A phenylalanine sits at the very end of this target, closing a flexible, acidic tail. The target is a bacterial single-stranded DNA-binding protein, and the binder was a nanobody, numbered here sequentially along its chain. Every structure and binding call below was computed, and none was measured.

Target sequence: MNKVILMGHLGKEPDLKYTPDGKAIASFSLATTKKYKQESKTEWHNITAWEKLAEICSQYLKKGSKILCEGEINYQSWEKDGQKHYKTVITISNMEMLDKKEKDDSPF

Starting nanobody: QVQLVESGGGLVQAGDSLTLSCAASGRTDLIRKTGWFRQHPGKEREFVASIRWILNTTYYADSVKGRFTISRDDVKNMVYLQMNSLKPEDTAVYYCAAKAYDPRKKGGGYVVYWGQGTQVTVSS

Co-folded model of the target and the binder:
């Protein structure tokens, strides 16, 4: 099983692109904040969405949007100019926009 | 953009079970929550149960907890309400509702779609 669940805020609006075979792909960063005692720690996650979910993310999300999402973690690597590059990405399968005032357990 | 059609209502006796179905069509990819509401004669619609697409979280009104179960089938675009141990006070028109992204807006927002309703009558 590979499952990631994140709730947080977008750093900027999604970047929407299309693959050579015409599939939509959206990329954005998501900030999650955890408080422990008197400190807080913010983690930035690289989010990827595909096809219809990518178009939904691009259409509805903007800088500061609060979302709940679920997906799986993927580890990407590639070479360019003899140098290896790495990126950890969360590929989401579901996304829900949250109002800043709404609780995440609203019945409807 | 989203159409909802309820079925499975009818006349039953107290203690009986009944399953309601809600078929969704159109832009079902935009749906994030689906639920059931009911309307007693002369009263406003009241919440019965809902299911959230993300994490499959379910919610129930206190009056139906332990008797009703909401479920969904993604492949068929169906949402079900299993109603057990029915009581005369469950008599109402039952409506399927879906909360979905508004397809005509950029920058967010939800719209709620409603079905036409299906009558459930529970006799003593």
């Amino acid at each position: 099983m590979n499952k990631v669940i994140l709730m947080g805020h977008l750093g900027k609006e999604p970047d929407l692109k299309y693959t050579p075979d015409g599939k939509a792909i959206a990329s954005f960063s998501l900030a999650t904040t955890k408080k422990y005692k008197q400190e807080s720690k913010t983690e930035w996650h690289n989010i990827t969405a595909w096809e219809k979910l990518a178009e939904i993310c691009s259409q509805y999300l903007k800088k500061g949007s609060k979302i709940l999402c679920e997906g799986e973690i993927n580890y990407q690597s590639w070479e360019k100019d003899g140098q290896k590059h790495y990126k950890t990405v969360i590929t989401i399968s579901n996304m829900e926009m949250l109002d800043k005032k709404e609780k995440d357990d609203s019945p409807f | 953009q989203v159409q909802l059609v309820e079925s499975g209502g009818g006349l039953v006796q107290a203690g009986d079970s009944l399953t309601l179905s809600c078929a969704a069509s159109g832009r079902t990819d935009l749906i994030r929550k689906t639920g059931w509401f009911r309307q007693h004669p002369g009263k406003e619609r009241e919440f019965v149960a809902s299911i959230r697409w993300i994490l499959n979280t379910t919610y129930y009104a206190d009056s139906v907890k332990g008797r009703f179960t909401i479920s969904r089938d993604d492949v068929k675009n169906m949402v079900y309400l299993q109603m057990n141990s029915l009581k005369p006070e469950d008599t109402a028109v039952y409506y399927c509702a879906a909360k979905a992204y508004d397809p005509r807006k950029k920058g967010g927002g939800y719209v709620v779609y409603w079905g036409q309703g299906t009558q459930v009558t529970v006799s003593s």

In the starting model, the target's Pro107 and Phe108 lay against the nanobody's framework and neighboring loop residues. CDR2 rested on strands carrying the target's Ile5, Leu68, Glu70 and Glu96. CDR3 reached across Met95 and Met97 to a helix bearing Ile56 and Tyr60. A script chose the changes, and each variant was built on and compared with the reference, the best design up to that point.

Tyr101Phe came first. This CDR3 tyrosine lay among the target's Ile56, Tyr60, Met95 and Met97 and hydrogen-bonded to the backbone of both methionines. The change was predicted to improve binding, and it became part of the reference. Phenylalanine gave up the hydrogen bonds but kept the same neighbors, suggesting that this greasy patch valued the ring more than the hydroxyl.

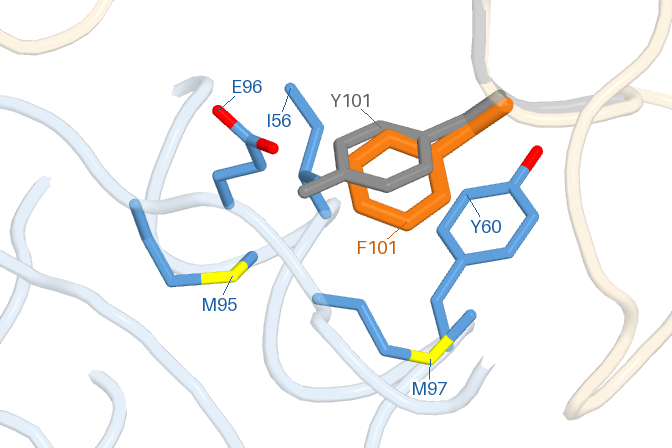
Tyr101Phe beside the target's Ile56, Tyr60, Met95 and Met97, with the old side chain in gray, the new one in orange and target residues in blue. In every panel, a dashed line is a polar contact in that particular model; the text follows the consensus of the predictions, so the two can differ.

Lys99Leu, also in CDR3, replaced a lysine that touched the target's Phe108 and hydrogen-bonded to its backbone. Predicted binding stayed about the same, as did the reference. Leucine still touched Phe108, while Pro107 traded the binder's Phe47 and Ser50 for Phe37 and Trp114. The gains and losses may simply have balanced.

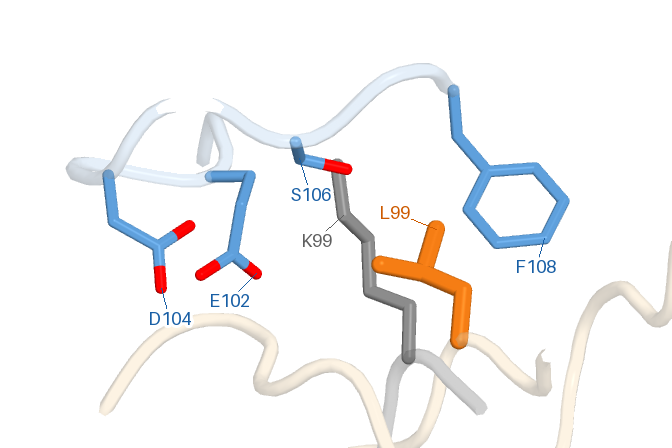
Lys99Leu near the target's Glu102, Ser106 and Phe108.

In CDR2, Ile54Leu altered a residue nestled against the target's Leu68, Cys69, Glu70, Asn94 and Glu96. This variant was expected to be a weaker binder. Leucine kept most of those neighbors, exchanging Glu96 for Met95. So small a difference explains little, though isoleucine's branch near the backbone may fit these strands better.

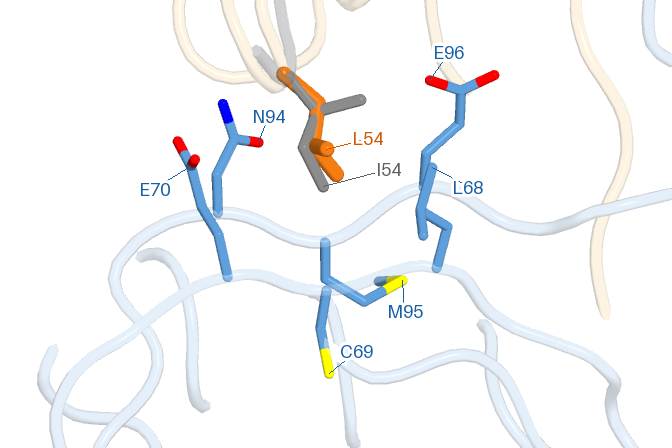
Ile54Leu against the target's Leu68, Glu70, Asn94 and Glu96.

Leu55Ile + Tyr110Arg changed two loops together. Leu55 in CDR2 touched the target's Ile5 and bonded through its backbone to Glu70, while Tyr110 in CDR3 leaned on Met97 and hydrogen-bonded to its backbone. By the model, the pair was far less likely to bind. No reliable docking emerged, so neither change could be singled out.

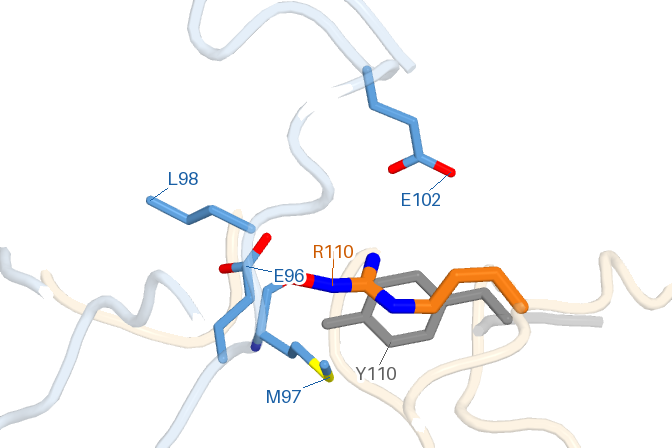
Tyr110Arg near the target's Glu96, Met97 and Glu102.

Lys33Arg swapped one positive side chain for another in CDR1, where the lysine rested against the target's Phe108. It was expected to enhance affinity and was carried forward alongside Phe101. Arginine kept Phe108 and added a salt bridge to Glu96 and a hydrogen bond to the backbone of Ser106. Its longer reach and broad charged tip probably let it link strand and tail.

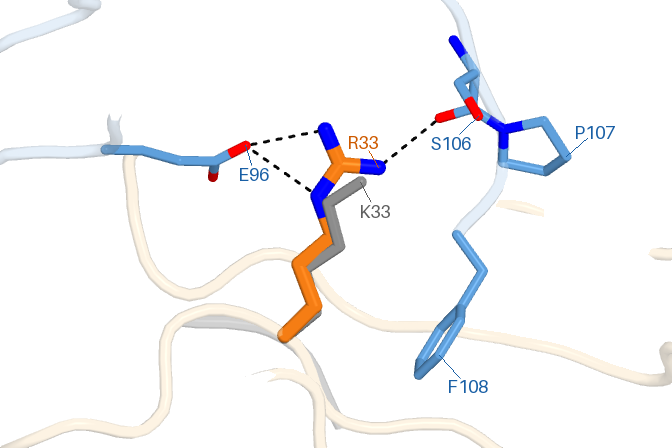
Lys33Arg among the target's Glu96, Ser106 and Phe108.

Ile54Thr put a smaller, polar residue where isoleucine met the target's strands from Leu68 to Glu70 and at Asn94 and Glu96. The model predicted impaired binding. Threonine lost Cys69 and Asn94, and new bonds from the binder's Arg52 to the tail did not make up the difference. Branching alone seemed insufficient without isoleucine's nonpolar bulk.

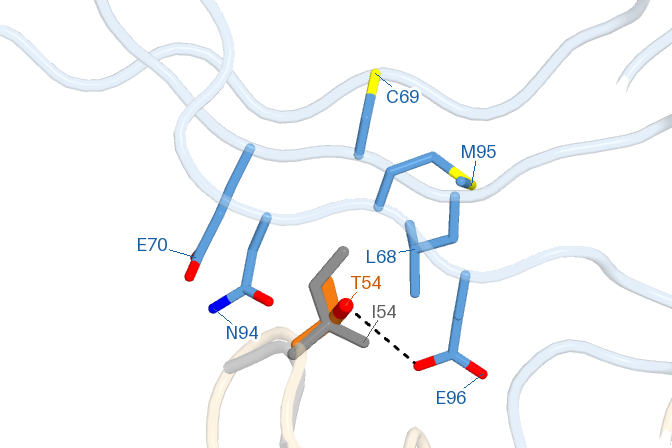
Ile54Thr beside the target's Leu68, Cys69, Glu70 and Asn94.

Next door, Leu55Tyr replaced the leucine that touched the target's Ile5 and Glu70 and made a backbone hydrogen bond to the latter. Predicted affinity fell sharply. Tyrosine held on to Ile5 alone, perhaps because its larger ring kept the loop from settling against Glu70.

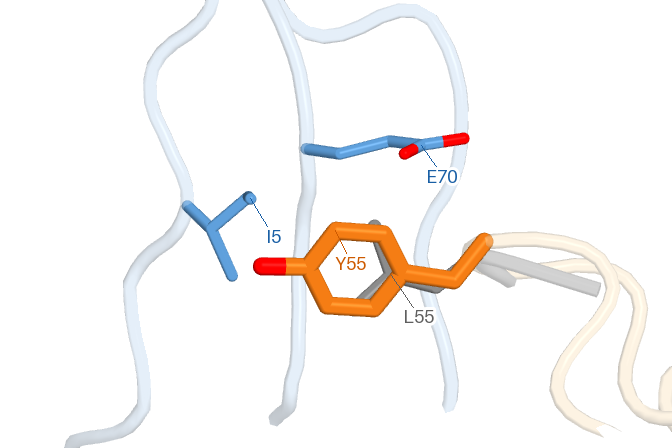
Leu55Tyr with the target's Ile5 and Glu70.

Ser50Asp placed a negative charge in CDR2, where serine hydrogen-bonded to the backbone of the target's Pro107. The variant was less likely to bind, by the model. Aspartate touched Phe108 instead, while the binder's Arg52 lost its salt bridge to Glu96 and Arg33 let go of Ser106. An acid may have distracted these arginines, and it is a poor partner for an acidic tail.

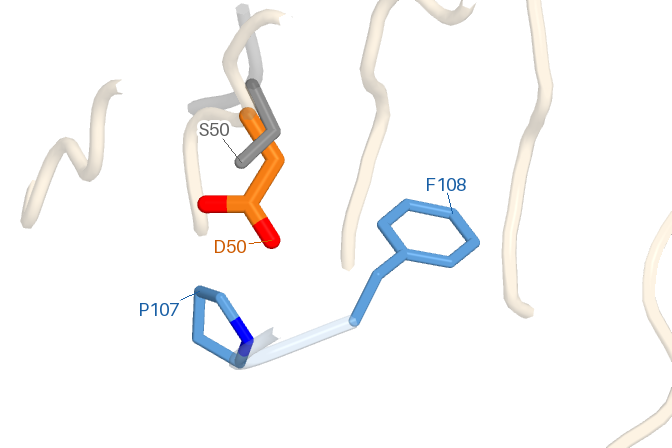
Ser50Asp next to the target's Pro107 and Phe108.

Asp29Leu + Gly108Val added two hydrophobic side chains. Asp29 in CDR1 touched the target's Lys52, and Gly108 in CDR3 shared a backbone hydrogen bond with Tyr60. Together they were predicted to impair binding severely. Leu29 still met Lys52, but Val108 only grazed Met97, and the binder's Lys105 and Gly107 lost their bonds to Gln59. Valine may have distorted a turn that relied on glycine's flexibility, though neither change was tested alone.

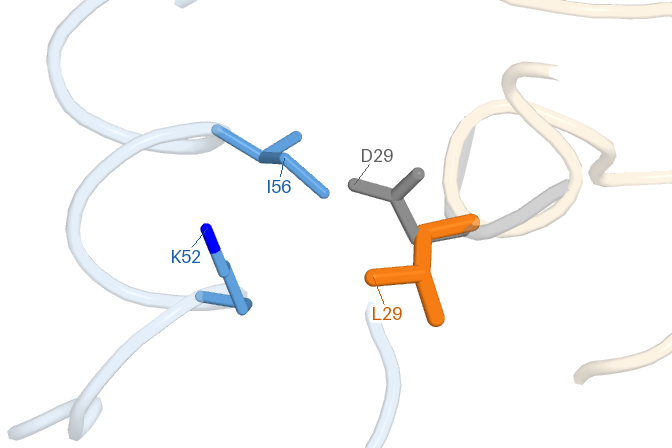
Asp29Leu near the target's Lys52 and Ile56.

Tyr110Glu exchanged the CDR3 ring that lay on the target's Met97, and bonded to its backbone, for an acid. A much weaker binder was predicted. Glutamate lost both interactions and sat close to the target's Glu96, so charge repulsion probably compounded the missing packing.

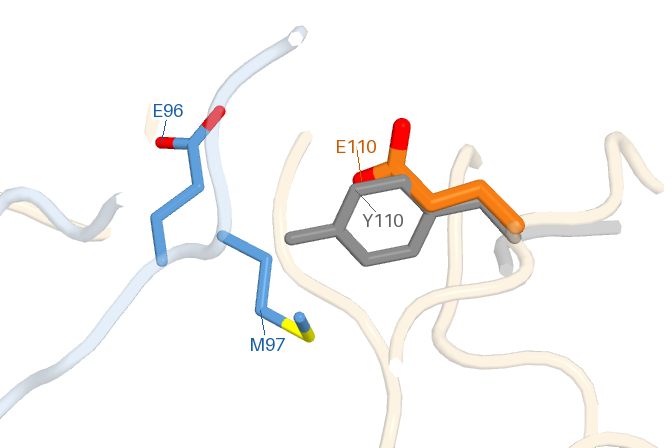
Tyr110Glu with the target's Glu96 and Met97.

Phe101Tyr + Lys105Gly restored the original hydroxyl and removed a CDR3 side chain. Phe101 had been touching the target's Ile56, Tyr60, Met95 and Met97, and the backbone of Lys105 bonded to Gln59. The combination was expected to reduce affinity. Tyrosine regained its hydrogen bonds, but Gly105 merely brushed the helix and the binder's Gly107 lost Gln59. This agreed with the earlier preference for phenylalanine, although the glycine could have contributed too.

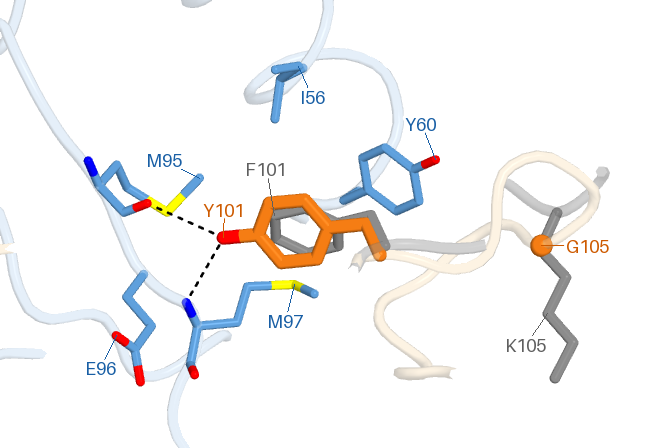
The Phe101Tyr + Lys105Gly variant, shown around the target's Ile56, Tyr60, Met95 and Met97.

Phe101Val tried a smaller hydrophobic residue in that same patch between the target's helix and methionines. Binding was predicted to suffer. Valine reached only Tyr60 and Met97, and nearby CDR3 backbone bonds to Gln59 and Tyr60 disappeared. The ring probably both filled the patch and positioned the loop.

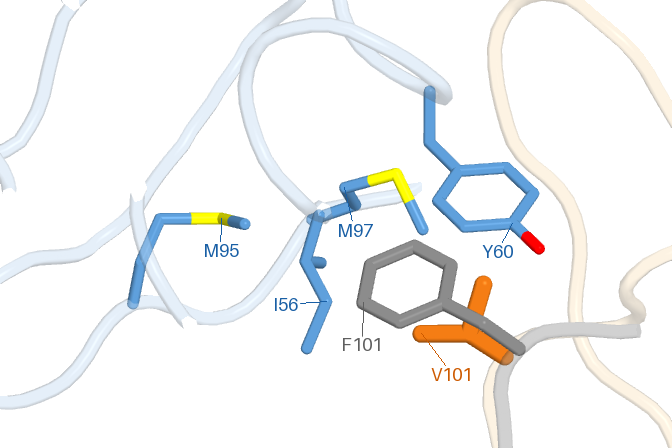
Phe101Val among the target's Ile56, Tyr60, Met95 and Met97.

Ile54Tyr brought an aromatic ring to the isoleucine's seat on the target's Leu68, Cys69, Glu70, Asn94 and Glu96. The model judged it much less likely to bind and could not place it with confidence. There were no contacts to interpret, but taken with leucine and threonine, the result suggested a spot particular about both size and shape.

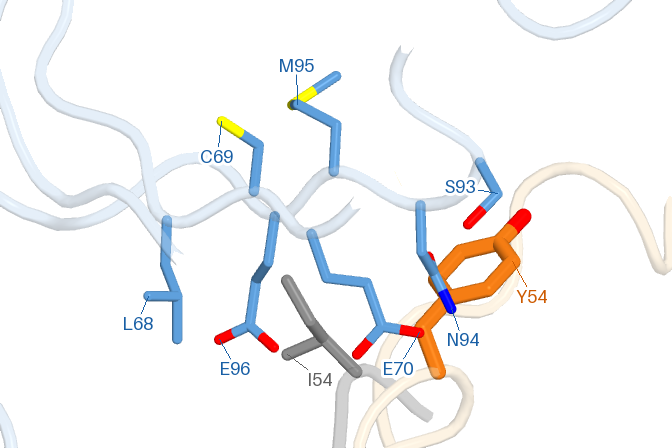
Ile54Tyr overlaid on the reference pose, by the target's Leu68, Glu70, Asn94 and Glu96.

Arg52Tyr replaced a CDR2 arginine that formed a salt bridge with the target's Glu96. It was expected to reduce affinity greatly. Tyrosine touched Glu96 and Pro107, while the binder's Arg32 and Arg33 lost contacts with Glu96 and Ser106, respectively. A neutral ring apparently could not stand in for a positive charge here.

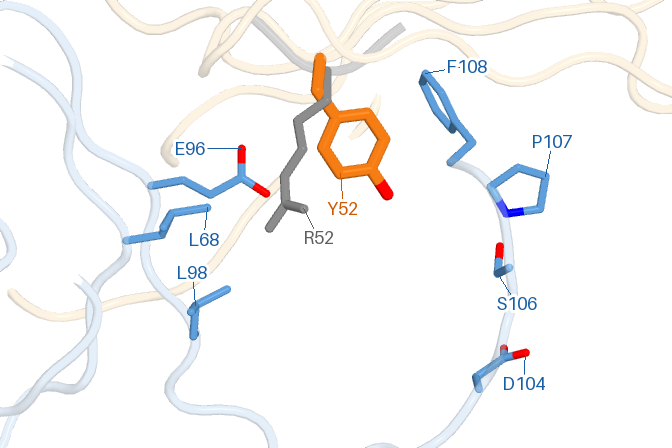
Arg52Tyr near the target's Glu96, Ser106 and Pro107.

Gly35Ser + Leu55Met combined a CDR1 glycine that just skimmed the target's Phe108 with the leucine on Ile5 and Glu70. The result was expected to be a weaker binder. Ser35 made fuller contact with Phe108, and Met55 kept Ile5 and the backbone bond but no longer lay against Glu70. The binder's Arg32 and Ile54 also slipped off Glu96. Either change could have been responsible.

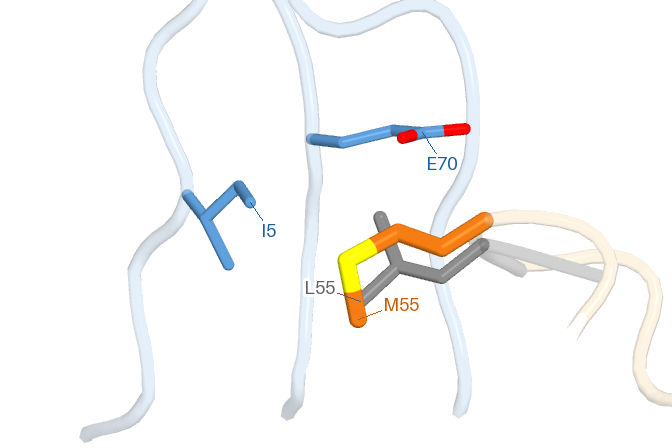
Leu55Met beside the target's Ile5 and Glu70.

Asp29Phe + Lys99Leu revisited the aspartate touching the target's Lys52 and the lysine bonded to Phe108. This pair was predicted to improve binding and joined Arg33 and Phe101 in the reference. The nanobody shifted its pose. Phe29 lay against Lys52 and Leu53 and gained a backbone hydrogen bond with Met95, while Leu99 touched Glu102 and Phe108. The binder's Arg32 now formed salt bridges with Glu96 and Glu102, as Arg33 released Glu96 and Ser106.

Lys99Leu alone had made little difference on an earlier reference, which pointed toward the new ring and its nonpolar contact with the helix. Still, Phe29 was never tested without Leu99, and the two may have worked together.

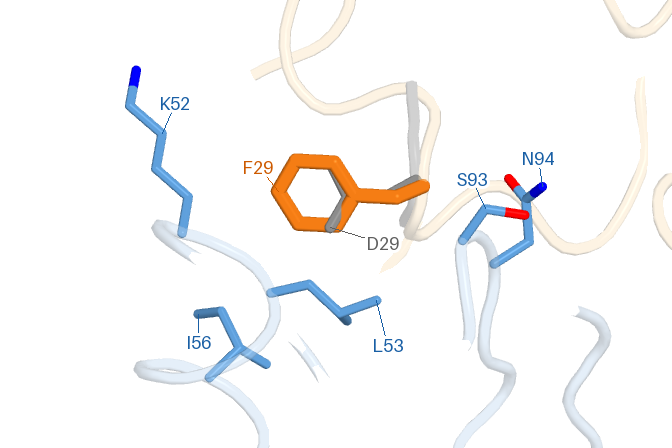
Asp29Phe by the target's Lys52, Leu53 and Ile56, with the earlier binder overlaid on this variant's pose.

Phe101Ala trimmed away the ring that, in the shifted pose, touched the target's Tyr60, Met97 and Lys100. It was predicted to impair binding heavily. Alanine made no lasting contact, and the binder's Phe29, Leu30 and Arg32 all lost interactions as well. As with valine, shrinking this side chain seemed to loosen more than its own corner.

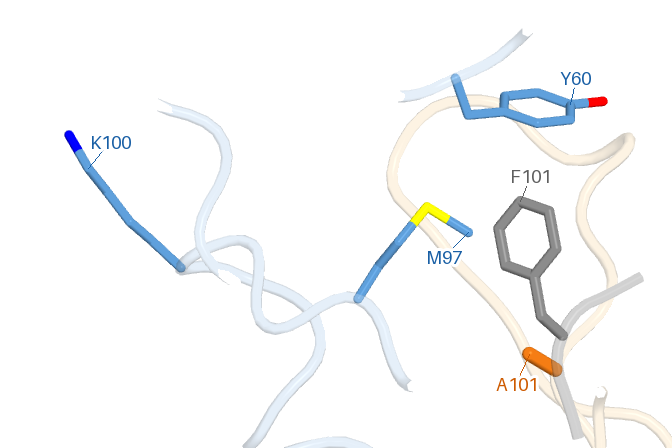
Phe101Ala near the target's Tyr60, Met97 and Lys100.

Phe29Tyr added a hydroxyl to the ring lying on the target's Lys52 and Leu53, at the position whose backbone bonded to Met95. By the model, this variant was far less likely to bind. Tyrosine retained only Lys52. The hydroxyl may have been too bulky or too polar for the space beside Leu53.

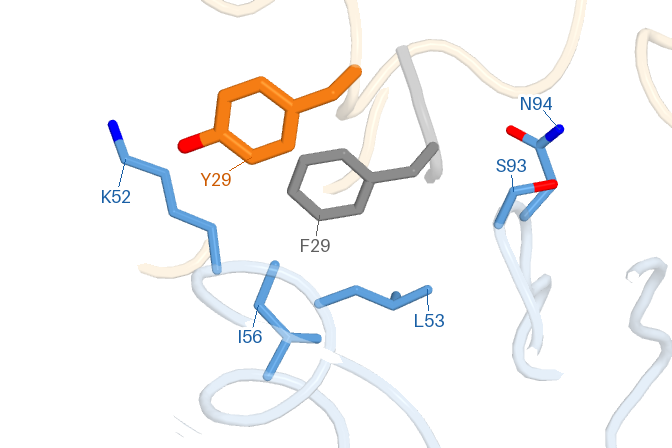
Phe29Tyr beside the target's Lys52, Leu53 and Ile56.

The best design overall therefore carried Asp29Phe + Lys33Arg + Lys99Leu + Tyr101Phe. It was expected to be a much stronger binder than the starting nanobody, and its interface was modelled with confidence.

Final nanobody: QVQLVESGGGLVQAGDSLTLSCAASGRTFLIRRTGWFRQHPGKEREFVASIRWILNTTYYADSVKGRFTISRDDVKNMVYLQMNSLKPEDTAVYYCAALAFDPRKKGGGYVVYWGQGTQVTVSS

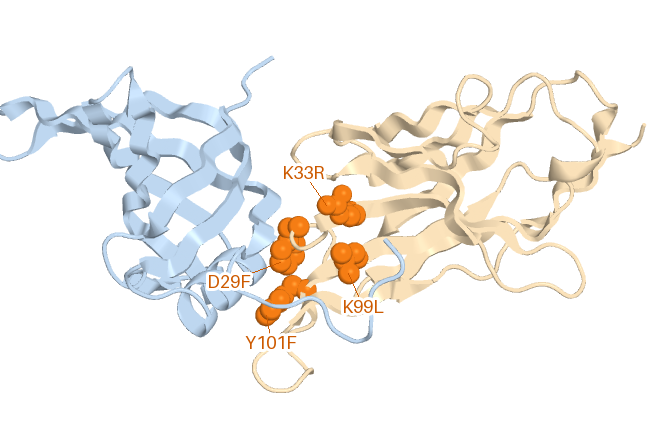
The final complex, with the target in pale blue, the binder in pale orange and side chains that differ from the start as orange spheres.

For this target, the predictions favored phenylalanine at binder position 101, against the target's Tyr60 and Met97, and at 29, against Lys52 and Leu53, with leucine alongside at 99. On the strands around the target's Leu68 and Glu70, they favored isoleucine at 54 and leucine at 55. The acidic Glu96 and Glu102 suited arginines, supplied in the final pose by the binder's Arg32 and Arg52. Tyr110 bonded to the target's Met97, while Arg33, Phe37, Leu99 and Val112 cradled the terminal Phe108.

The predictions argued against acids at binder positions 50 and 110, loss of the positive charge at 52, tyrosine at 54 or 55, and small side chains at 101. Replacing Gly108 or Lys105 in CDR3 also looked risky, although each was changed only as part of a pair. At 29 and 101, the model preferred a plain aromatic ring to one carrying a hydroxyl.